User: What chemical problem does this site on a bacterial cysteine-rich CPCC domain-containing protein pose for an antibody Fv?

Target: MYPCQCCGYLTLGENTRDTYEICDVCFWEDDVVQNYDPNFSGGANDPSLNDAKNNYIKYKVADKKNKKFVRNPYSHEIPKK

Starting design: VH: EVKLLESGPGLVAPSESLSITCTISGFSFTDFGVSWIRQPPGKGLEWLGVIQILGDTHFNSLFKSRLSITRDNSKSQVFLEMDSLQTDDTAMYYCAKKGRFLPIAYWGQGTSVTVSS VL: EIVMTQSPKFMSTSIGDRVNITCKATQNVSNRVTWYQQKPGQSPQALIFLASERITGVPARFTGSGSGTDFTLTINNVKSEDLADYFCLQFRGYPYTFGSGTKLEIK

Co-folded model of the target and the binder:
């Protein structure tokens, strides 16, 4: 499992980033351009990565319009210290 | 409007190579991936592979040894190469562009390829 | 690789009927399923994304349901223009895989 760049939970199945997988917890789509340039908006995700991280803190979702798709992380998705 | 147009050879002899060009025009997101899909006559859809904006590729394992997908972002073109064609490679070949939450969203009209001697 | 088992292969129905087309995945794909319609002589077009979300302009009589491994496309009140082949696609992971397709015919 690979960590989502937005929420940090281990929700991505590929061993590398930038796969365009969609995180089940925050619904961030793993876009190579937005992961590389965290202020770039309008890629696979409307918000930039930095904006999506703030949205996750506030609303528990990368983009508010996708709230209905998200879930809480499972225990195995939480990174260990 | 995003448009995709496939251009290929039409007829290919057995054991020869196939080269198809996908030209993308209109409003386009150069940061999205392009997939190739084929459909043998009267049959279902087969996903062949994808190329992402930085050129990384993923292939259907059944075709991996004889496929190549490349892109030229300056020309808005993606290229499919397939080696060692056989008669069962006869199909309609499509390119398709990714959309949001839609890995295969905008389809070209397809180009017909017949493998025959 | 994730296999999508689609059924039925063929269906003959009457205008006004309700039709169910199913896809079963060999492993959990969450909601990463798209349904396509391919009318005769045309390229496929997306109807439903993320298992249940209608593409803008798709009539409300098309509904998608399911999550995990079992997915259904329902066509309520079938109309003559619904004559087409229908396909599911999973995109949880590579390689992406299509169901084998369903040919819908109108009596």
């Amino acid at each position: 499992m690979y960590p989502c760049q937005c929420c940090g939970y281990l929700t991505l199945g590929e061993n590398t980033r930038d796969t365009y997988e969609i995180c089940d917890v925050c619904f961030w789509e793993d876009d190579v351009v937005q992961n590389y340039d965290p202020n770039f908006s309008g890629g696979a995700n409307d918000p930039s990565l930095n904006d999506a991280k703030n949205n996750y803190i506030k609303y528990k979702v990368a983009d508010k319009k996708n709230k209905k798709f998200v879930r809480n992380p499972y225990s195995h998705e939480i990174p260990k210290k | 409007e995003v448009k995709l147009l496939e251009s290929g050879p039409g007829l290919v002899a057995p054991s020869e190579s196939l080269s198809i060009t996908c030209t993308i025009s209109g409003f386009s997101f150069t940061d999205f991936g392009v997939s190739w899909i084929r459909q043998p006559p009267g049959k279902g859809l087969e996903w062949l592979g994808v190329i992402q904006i930085l050129g990384d590729t993923h292939f259907n394992s059944l075709f991996k040894s004889r496929l190549s997908i490349t892109r030229d972002n300056s020309k808005s073109q993606v290229f499919l190469e397939m080696d060692s064609l056989q008669t069962d490679d006869t199909a309609m070949y499509y390119c398709a562009k990714k959309g949001r939450f839609l890995p295969i969203a905008y389809w070209g009209q397809g180009t017909s390829v017949t493998v025959s001697s | 690789e994730i296999v999508m088992t689609q059924s039925p292969k063929f269906m003959s129905t009457s205008i006004g009927d309700r039709v169910n087309i199913t896809c079963k995945a060999t492993q959990n794909v969450s909601n990463r399923v798209t349904w396509y319609q391919q009318k005769p002589g045309q390229s496929p077009q997306a109807l439903i994304f993320l298992a249940s979300e209608r593409i803008t302009g798709v009539p409300a009589r098309f509904t998608g349901s399911g999550s995990g491994t079992d997915f259904t496309l329902t066509i309520n009140n079938v109309k003559s223009e619904d004559l087409a082949d229908y396909f599911c696609l999973q995109f949880r992971g590579y390689p992406y895989t299509f169901g084998s397709g369903t040919k819908l015919e109108i009596k």

Advisor: The site is mostly acidic, with aromatic and aliphatic side chains among the carboxylates. A binder has to cover the greasy patches while giving partners to the charges it takes out of water. All structures and changes in binding here come from computation, not experiment. Numbering runs sequentially along each chain, with no antibody numbering scheme.

User: What do light-chain L50M and E53Y do?

Advisor: They are predicted to diminish binding sharply. In the starting design, these CDR-L2 residues both rest against target F69, while L50 also touches target F27 and E53 forms a salt bridge with target K68. Tyrosine cannot supply that charge, and methionine is more flexible than leucine. Either could matter, but the variant has no reliable pose to inspect.

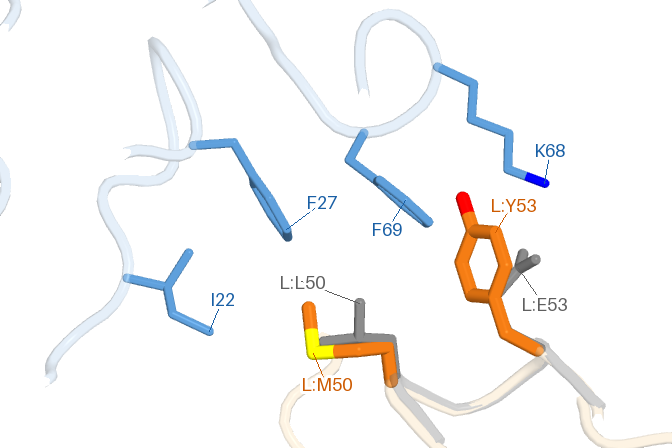
Light-chain E53Y and L50M, overlaid on the earlier pose near target F27, K68 and F69, with old side chains gray, new ones orange and target residues blue. In every panel, a dashed line is a polar contact in that particular model; only those that persist from model to model count as bonds in the text.

User: And heavy-chain Q52I with K98Y?

Advisor: This variant is far inferior by the score. Q52 in CDR-H2 and K98 in CDR-H3 both lie against target Y20, and K98 pairs with target E29. The modelled complex becomes uncertain, plausibly because that carboxylate loses its partner, though the branched isoleucine may also fit poorly.

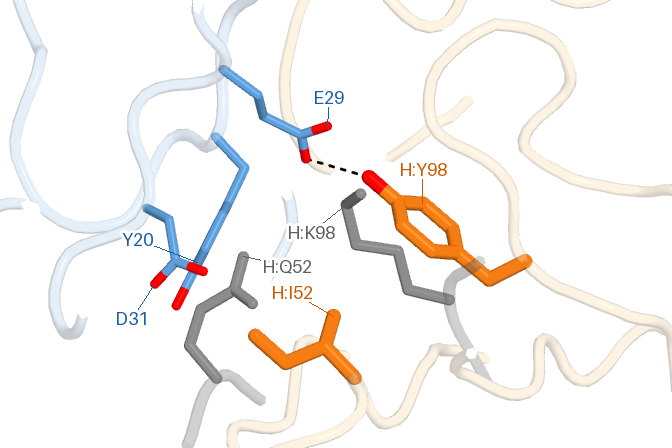
Heavy-chain K98Y and Q52I beside target Y20, E29 and D31.

User: How about heavy-chain F32L and L54Q?

Advisor: Predicted binding is essentially unchanged, so the starting design remains the running best. In CDR-H1, F32 contacts target G43 and A44, whereas leucine contacts Y20 and A44. In CDR-H2, glutamine leans on target V32 just as L54 does. Both positions seem to tolerate some change while packing persists.

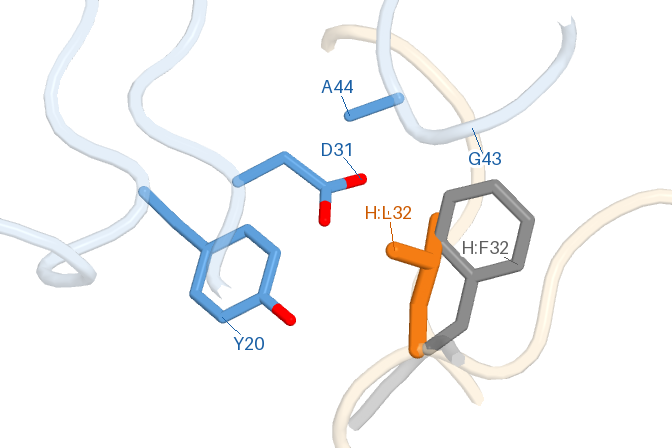
Heavy-chain F32L near target Y20, G43 and A44.

User: What happens with heavy-chain D56L and R100L?

Advisor: The pair is predicted to diminish binding greatly. D56 in CDR-H2 only grazes target D18. R100 in CDR-H3 does much more: it hydrogen-bonds to the backbone of target G43, packs against A44 and D46, and forms a salt bridge with D46. Leucine can make neither polar interaction, so losing arginine is the likelier cause, although no dependable pose emerges.

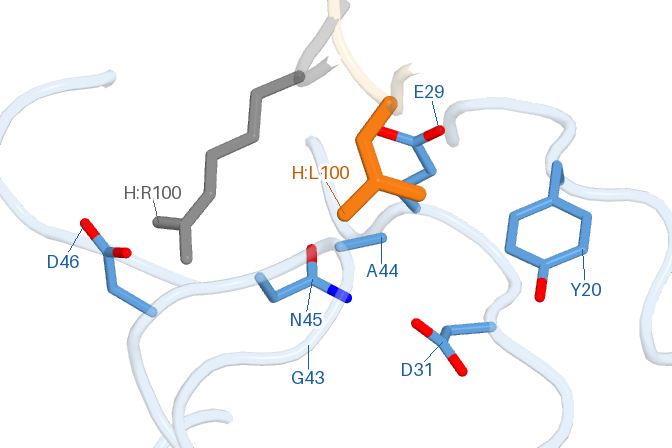
Heavy-chain R100L, overlaid on the earlier pose near target G43, A44 and D46.

User: What about heavy-chain F29Y with light-chain R32T?

Advisor: By the score, it is much inferior. Heavy-chain F29 in CDR-H1 hardly reaches target G42. Light-chain R32 in CDR-L1 lies along target I22, hydrogen-bonds to its backbone and pairs with target D24. The variant's placement is unresolved, but a short, neutral threonine seems unlikely to do those jobs.

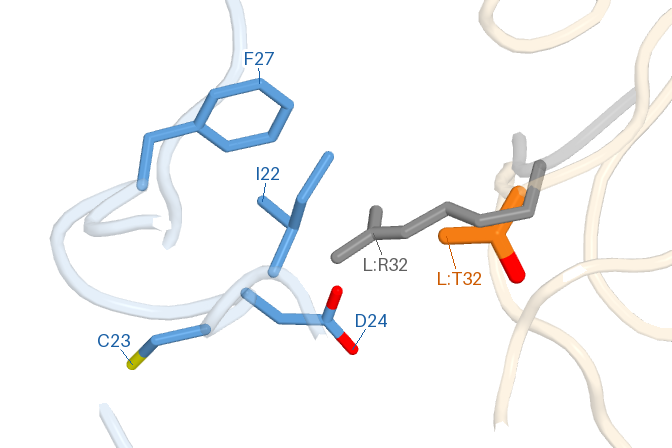
Light-chain R32T beside target I22 and D24.

User: Suppose light-chain L50M is paired with heavy-chain D31T?

Advisor: That is also predicted to diminish binding sharply, with no trustworthy pose. Heavy-chain D31 in CDR-H1 sits near the target's own D31, so threonine would be expected to relieve repulsion. Suspicion falls on L50M, now present in two poor variants. Leucine's branched shape may suit target F27 and F69 better, though methionine is never tested alone.

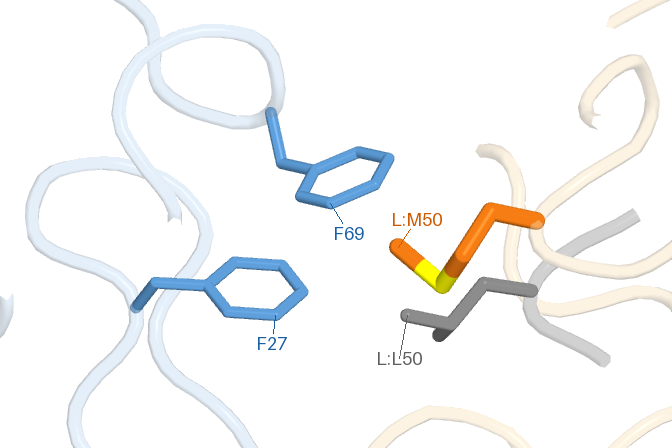
Light-chain L50M against target F27 and F69.

User: How do heavy-chain Q52Y and light-chain E53Q fare?

Advisor: They are far inferior by the score. Tyrosine adds a bulky ring where Q52 meets target Y20, while glutamine keeps the shape of E53 but removes the charge facing target K68. Crowding or the lost salt bridge could be responsible, and the pose is too uncertain to tell.

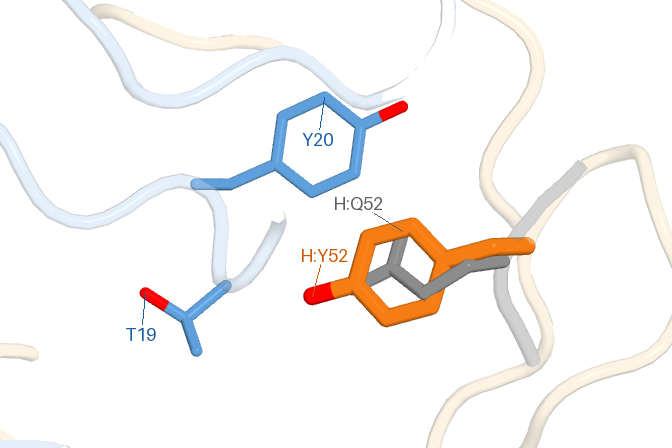
Heavy-chain Q52Y, overlaid on the earlier pose beside target T19 and Y20.

User: And heavy-chain F32W with light-chain R32I?

Advisor: These substitutions are predicted to diminish binding greatly. Tryptophan keeps the contacts with target G43 and A44 and adds Y20. Isoleucine packs against target I22 and F27, but arginine's backbone hydrogen bond and D24 salt bridge are gone. Elsewhere, heavy-chain Q52 and D56 settle against target D18, bringing like charges together, and heavy-chain F101 leaves target N66. Added hydrophobic contact apparently cannot offset these costs.

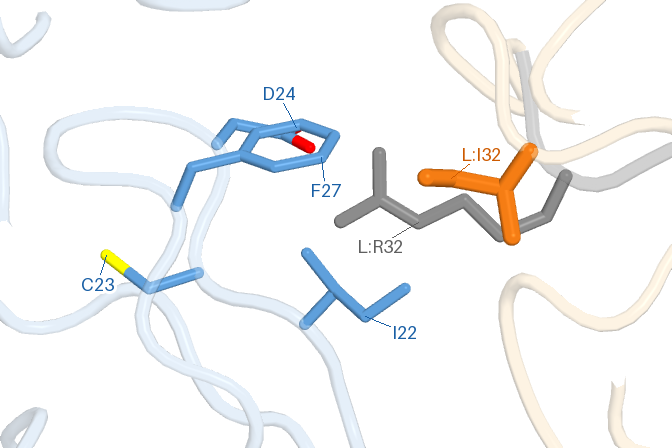
Light-chain R32I near target I22, D24 and F27.

User: What about heavy-chain F32L with light-chain R32E?

Advisor: The variant is much inferior by the score and cannot be placed with confidence. F32L is tolerated in an earlier pairing, which points to R32E. Glutamate would put a negative charge where arginine pairs with target D24, probably turning attraction into repulsion.

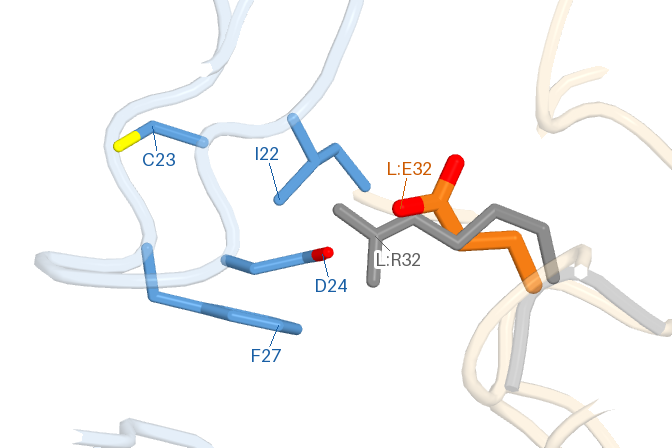
Light-chain R32E beside target I22 and D24.

User: What do heavy-chain F29L and D31N do?

Advisor: They are predicted to diminish binding. Leucine loses the faint contact with target G42. Asparagine removes the repulsion with target D31 and brushes target F40, while heavy-chain I53 gains packing on target V32. These contacts do not explain the decline, though F29 may help support its own loop.

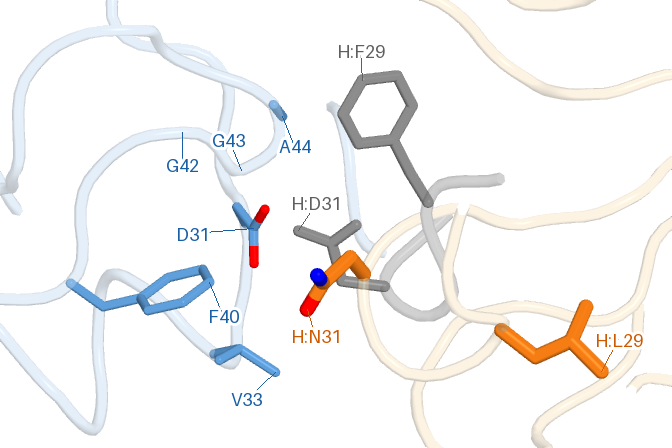
Heavy-chain D31N and F29L near target D31, F40 and G42.

User: How about heavy-chain Q52G and light-chain S30N?

Advisor: This pair is far inferior by the score, and its binding mode is unclear. Glycine removes the side chain lying against target Y20 and may loosen CDR-H2. In CDR-L1, S30 hydrogen-bonds to target D24, a geometry the longer asparagine may not reproduce.

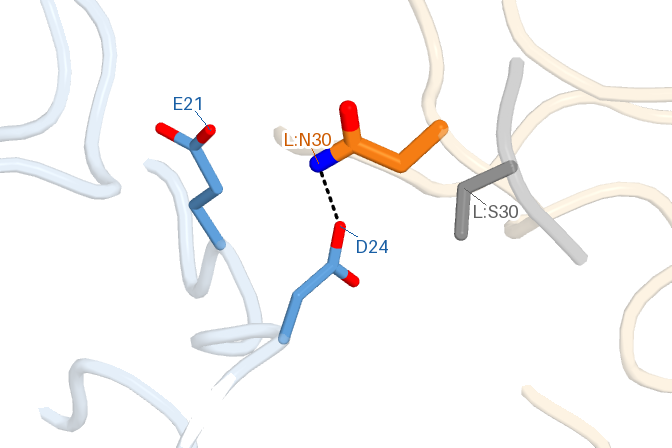
Light-chain S30N near target E21 and D24.

User: And heavy-chain K98Y with R100V?

Advisor: Together they are predicted to diminish binding sharply. CDR-H3 gives up the positive charges that pair with target E29 and D46, and valine cannot donate arginine's hydrogen bond to target G43. No convincing pose results, consistent with this acidic surface needing basic partners. The starting design is still the running best.

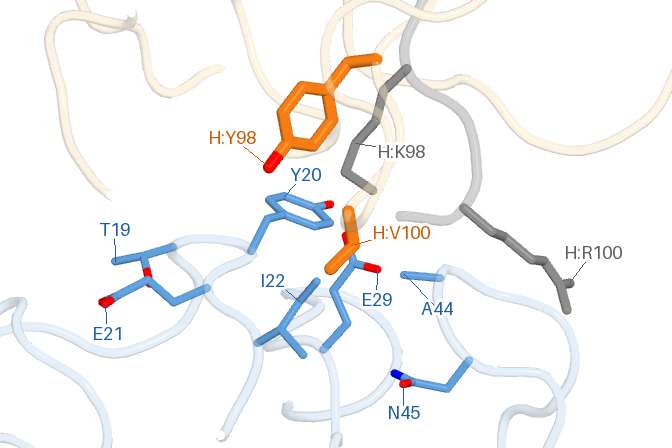
Heavy-chain R100V and K98Y, overlaid on the earlier pose near target Y20, E29 and A44.

User: What happens with heavy-chain D56S and F101Q?

Advisor: They are predicted to boost binding, and both enter the running best. Serine hydrogen-bonds to target D18, which the like-charged aspartate only skims. In CDR-H3, F101 packs against target I22, F27 and N66. Glutamine keeps I22 and F27, hydrogen-bonds to target E29 through both backbone and side chain, and also bonds to the backbone of target A44. It seems to suit a spot that is partly greasy and partly polar, though serine may share the credit.

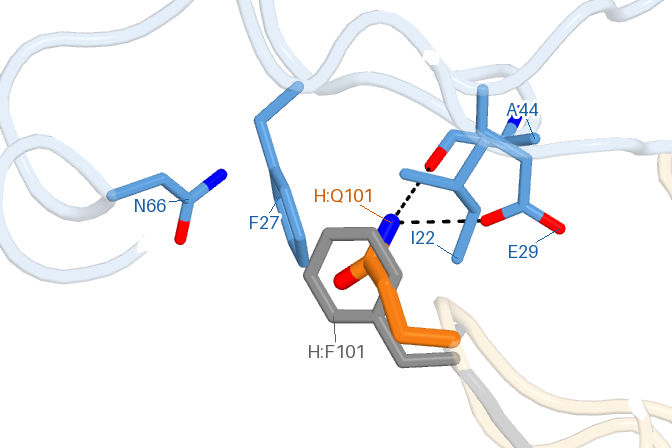
Heavy-chain F101Q among target I22, F27, E29, A44 and N66.

User: From there, what about heavy-chain F32Y and A105K?

Advisor: This variant is superior by the score and becomes the running best. In the preceding design, F32 has no lasting target contact. Tyrosine packs against target Y20, G43 and A44 and hydrogen-bonds to the A44 backbone, so its hydroxyl may steady the ring. Position 105 in CDR-H3 makes no stable contact as either residue, although lysine's charge could help at a distance.

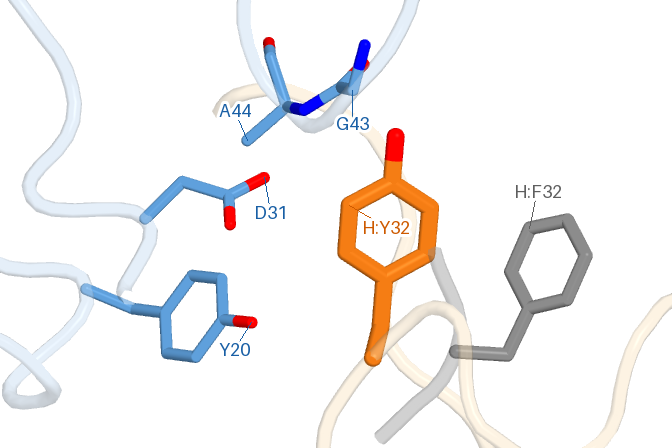
Heavy-chain F32Y near target Y20, G43 and A44.

User: How do heavy-chain I53L and light-chain F91K fare?

Advisor: They are predicted to diminish binding greatly and are not kept. In CDR-H2, I53 lightly touches target Y20, V32 and V33, and leucine retains only the valines. In CDR-L3, F91 grazes target I22, whereas lysine forms a salt bridge with target E29. Meanwhile, heavy-chain Q101 loses its side-chain hydrogen bonds to E29 and the A44 backbone. In this pose, lysine may be competing with glutamine for the carboxylate.

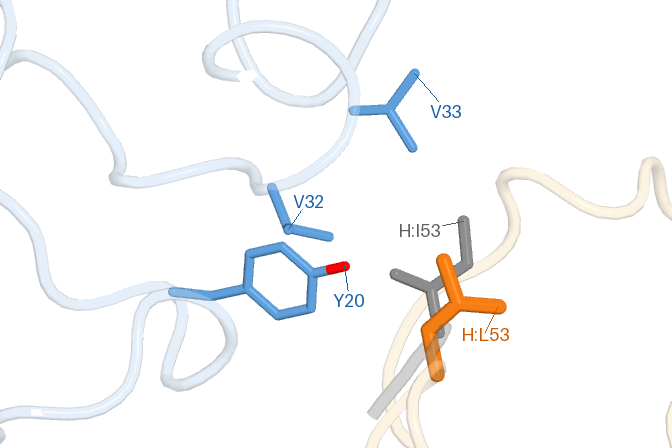
Heavy-chain I53L near target Y20, V32 and V33.

User: And heavy-chain I53L with light-chain P95Q?

Advisor: It is about level with the running best by the score, and is not carried forward. Leucine just brushes target V33. Position 95 in CDR-L3 has no persistent contact before or after, though neighboring light-chain Y94 gains packing on target E14. I53L looks tolerable here, suggesting that the previous loss involves K91 in that setting.

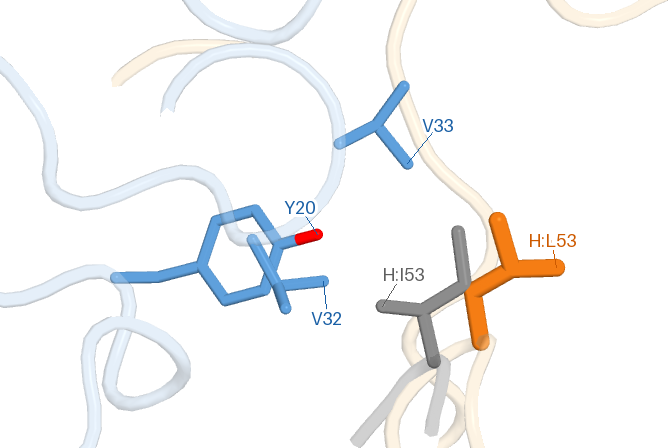
Heavy-chain I53L beside target Y20, V32 and V33.

User: What about light-chain F91K, Y94T and P95Q together?

Advisor: They are predicted to boost binding, and all three join the running best. Lysine trades phenylalanine's slight contact with target I22 for hydrogen bonds to the backbone of target T19 and Y20, and this time heavy-chain Q101 keeps its bonds. Y94 hydrogen-bonds to the T19 backbone, whereas threonine packs against target E14 and T19. Q95 still makes no steady contact.

Heavy-chain Q52 also gains a hydrogen bond to the backbone of target D18, heavy-chain H58 bonds to D18, and light-chain S30 regains its bond to target D24. The smaller threonine may make room for lysine to reach the backbone, but no substitution is isolated.

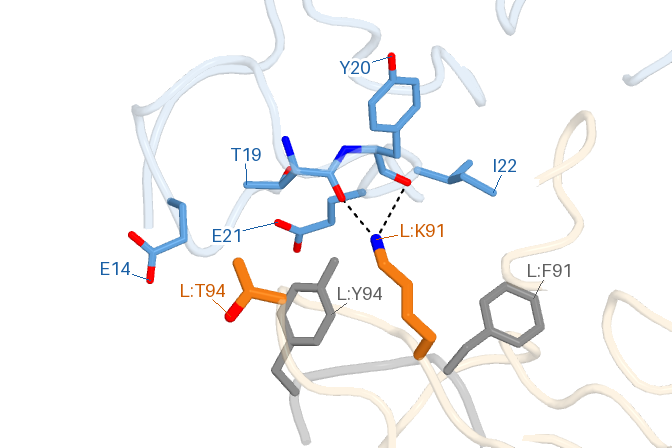
Light-chain F91K and Y94T near target E14, T19, Y20 and I22.

User: Which design is best overall?

Advisor: That last variant, which is far superior to the start by the score and has a confidently modelled interface. It carries heavy-chain F32Y, D56S, F101Q and A105K, and light-chain F91K, Y94T and P95Q.

Final design: VH: EVKLLESGPGLVAPSESLSITCTISGFSFTDYGVSWIRQPPGKGLEWLGVIQILGSTHFNSLFKSRLSITRDNSKSQVFLEMDSLQTDDTAMYYCAKKGRQLPIKYWGQGTSVTVSS VL: EIVMTQSPKFMSTSIGDRVNITCKATQNVSNRVTWYQQKPGQSPQALIFLASERITGVPARFTGSGSGTDFTLTINNVKSEDLADYFCLQKRGTQYTFGSGTKLEIK

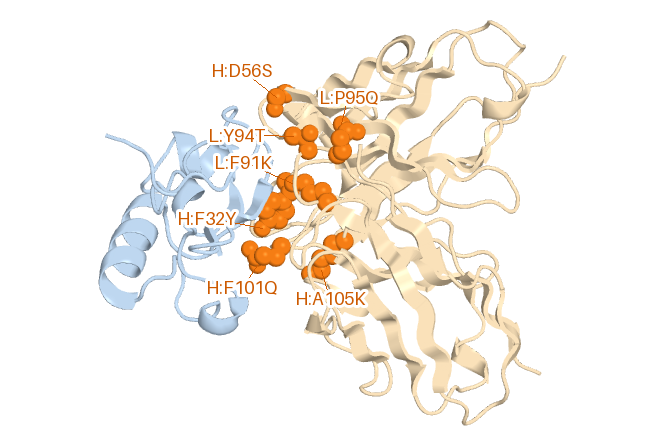
The whole final complex, with the target pale blue, the binder pale orange and side chains that differ from the start shown as orange spheres.

User: So what does this target want from a binder?

Advisor: The predictions favor keeping the charge pairs: heavy-chain K98 and R100 with target E29 and D46, light-chain R32 and R92 with target D24, and light-chain E53 with target K68. For packing, they favor light-chain L50 on target F27 and F69, and heavy-chain Q52 on target Y20. Heavy-chain Y32 is favored too, though in the final model it retains only its contact with target G43.

Around these, they favor hydrogen-bonding side chains: heavy-chain Q101 at target E29 and A44, heavy-chain S56 and H58 at target D18, and light-chain S30 at target D24. Light-chain K91 suits the backbone of target T19 and Y20 when accompanied by T94 and Q95.

They disfavor trading salt bridges for hydrophobic bulk, placing acid against acid at target D24, and adding a charge pair that displaces existing hydrogen bonds. Because every variant combines substitutions, these preferences at individual positions remain inferences.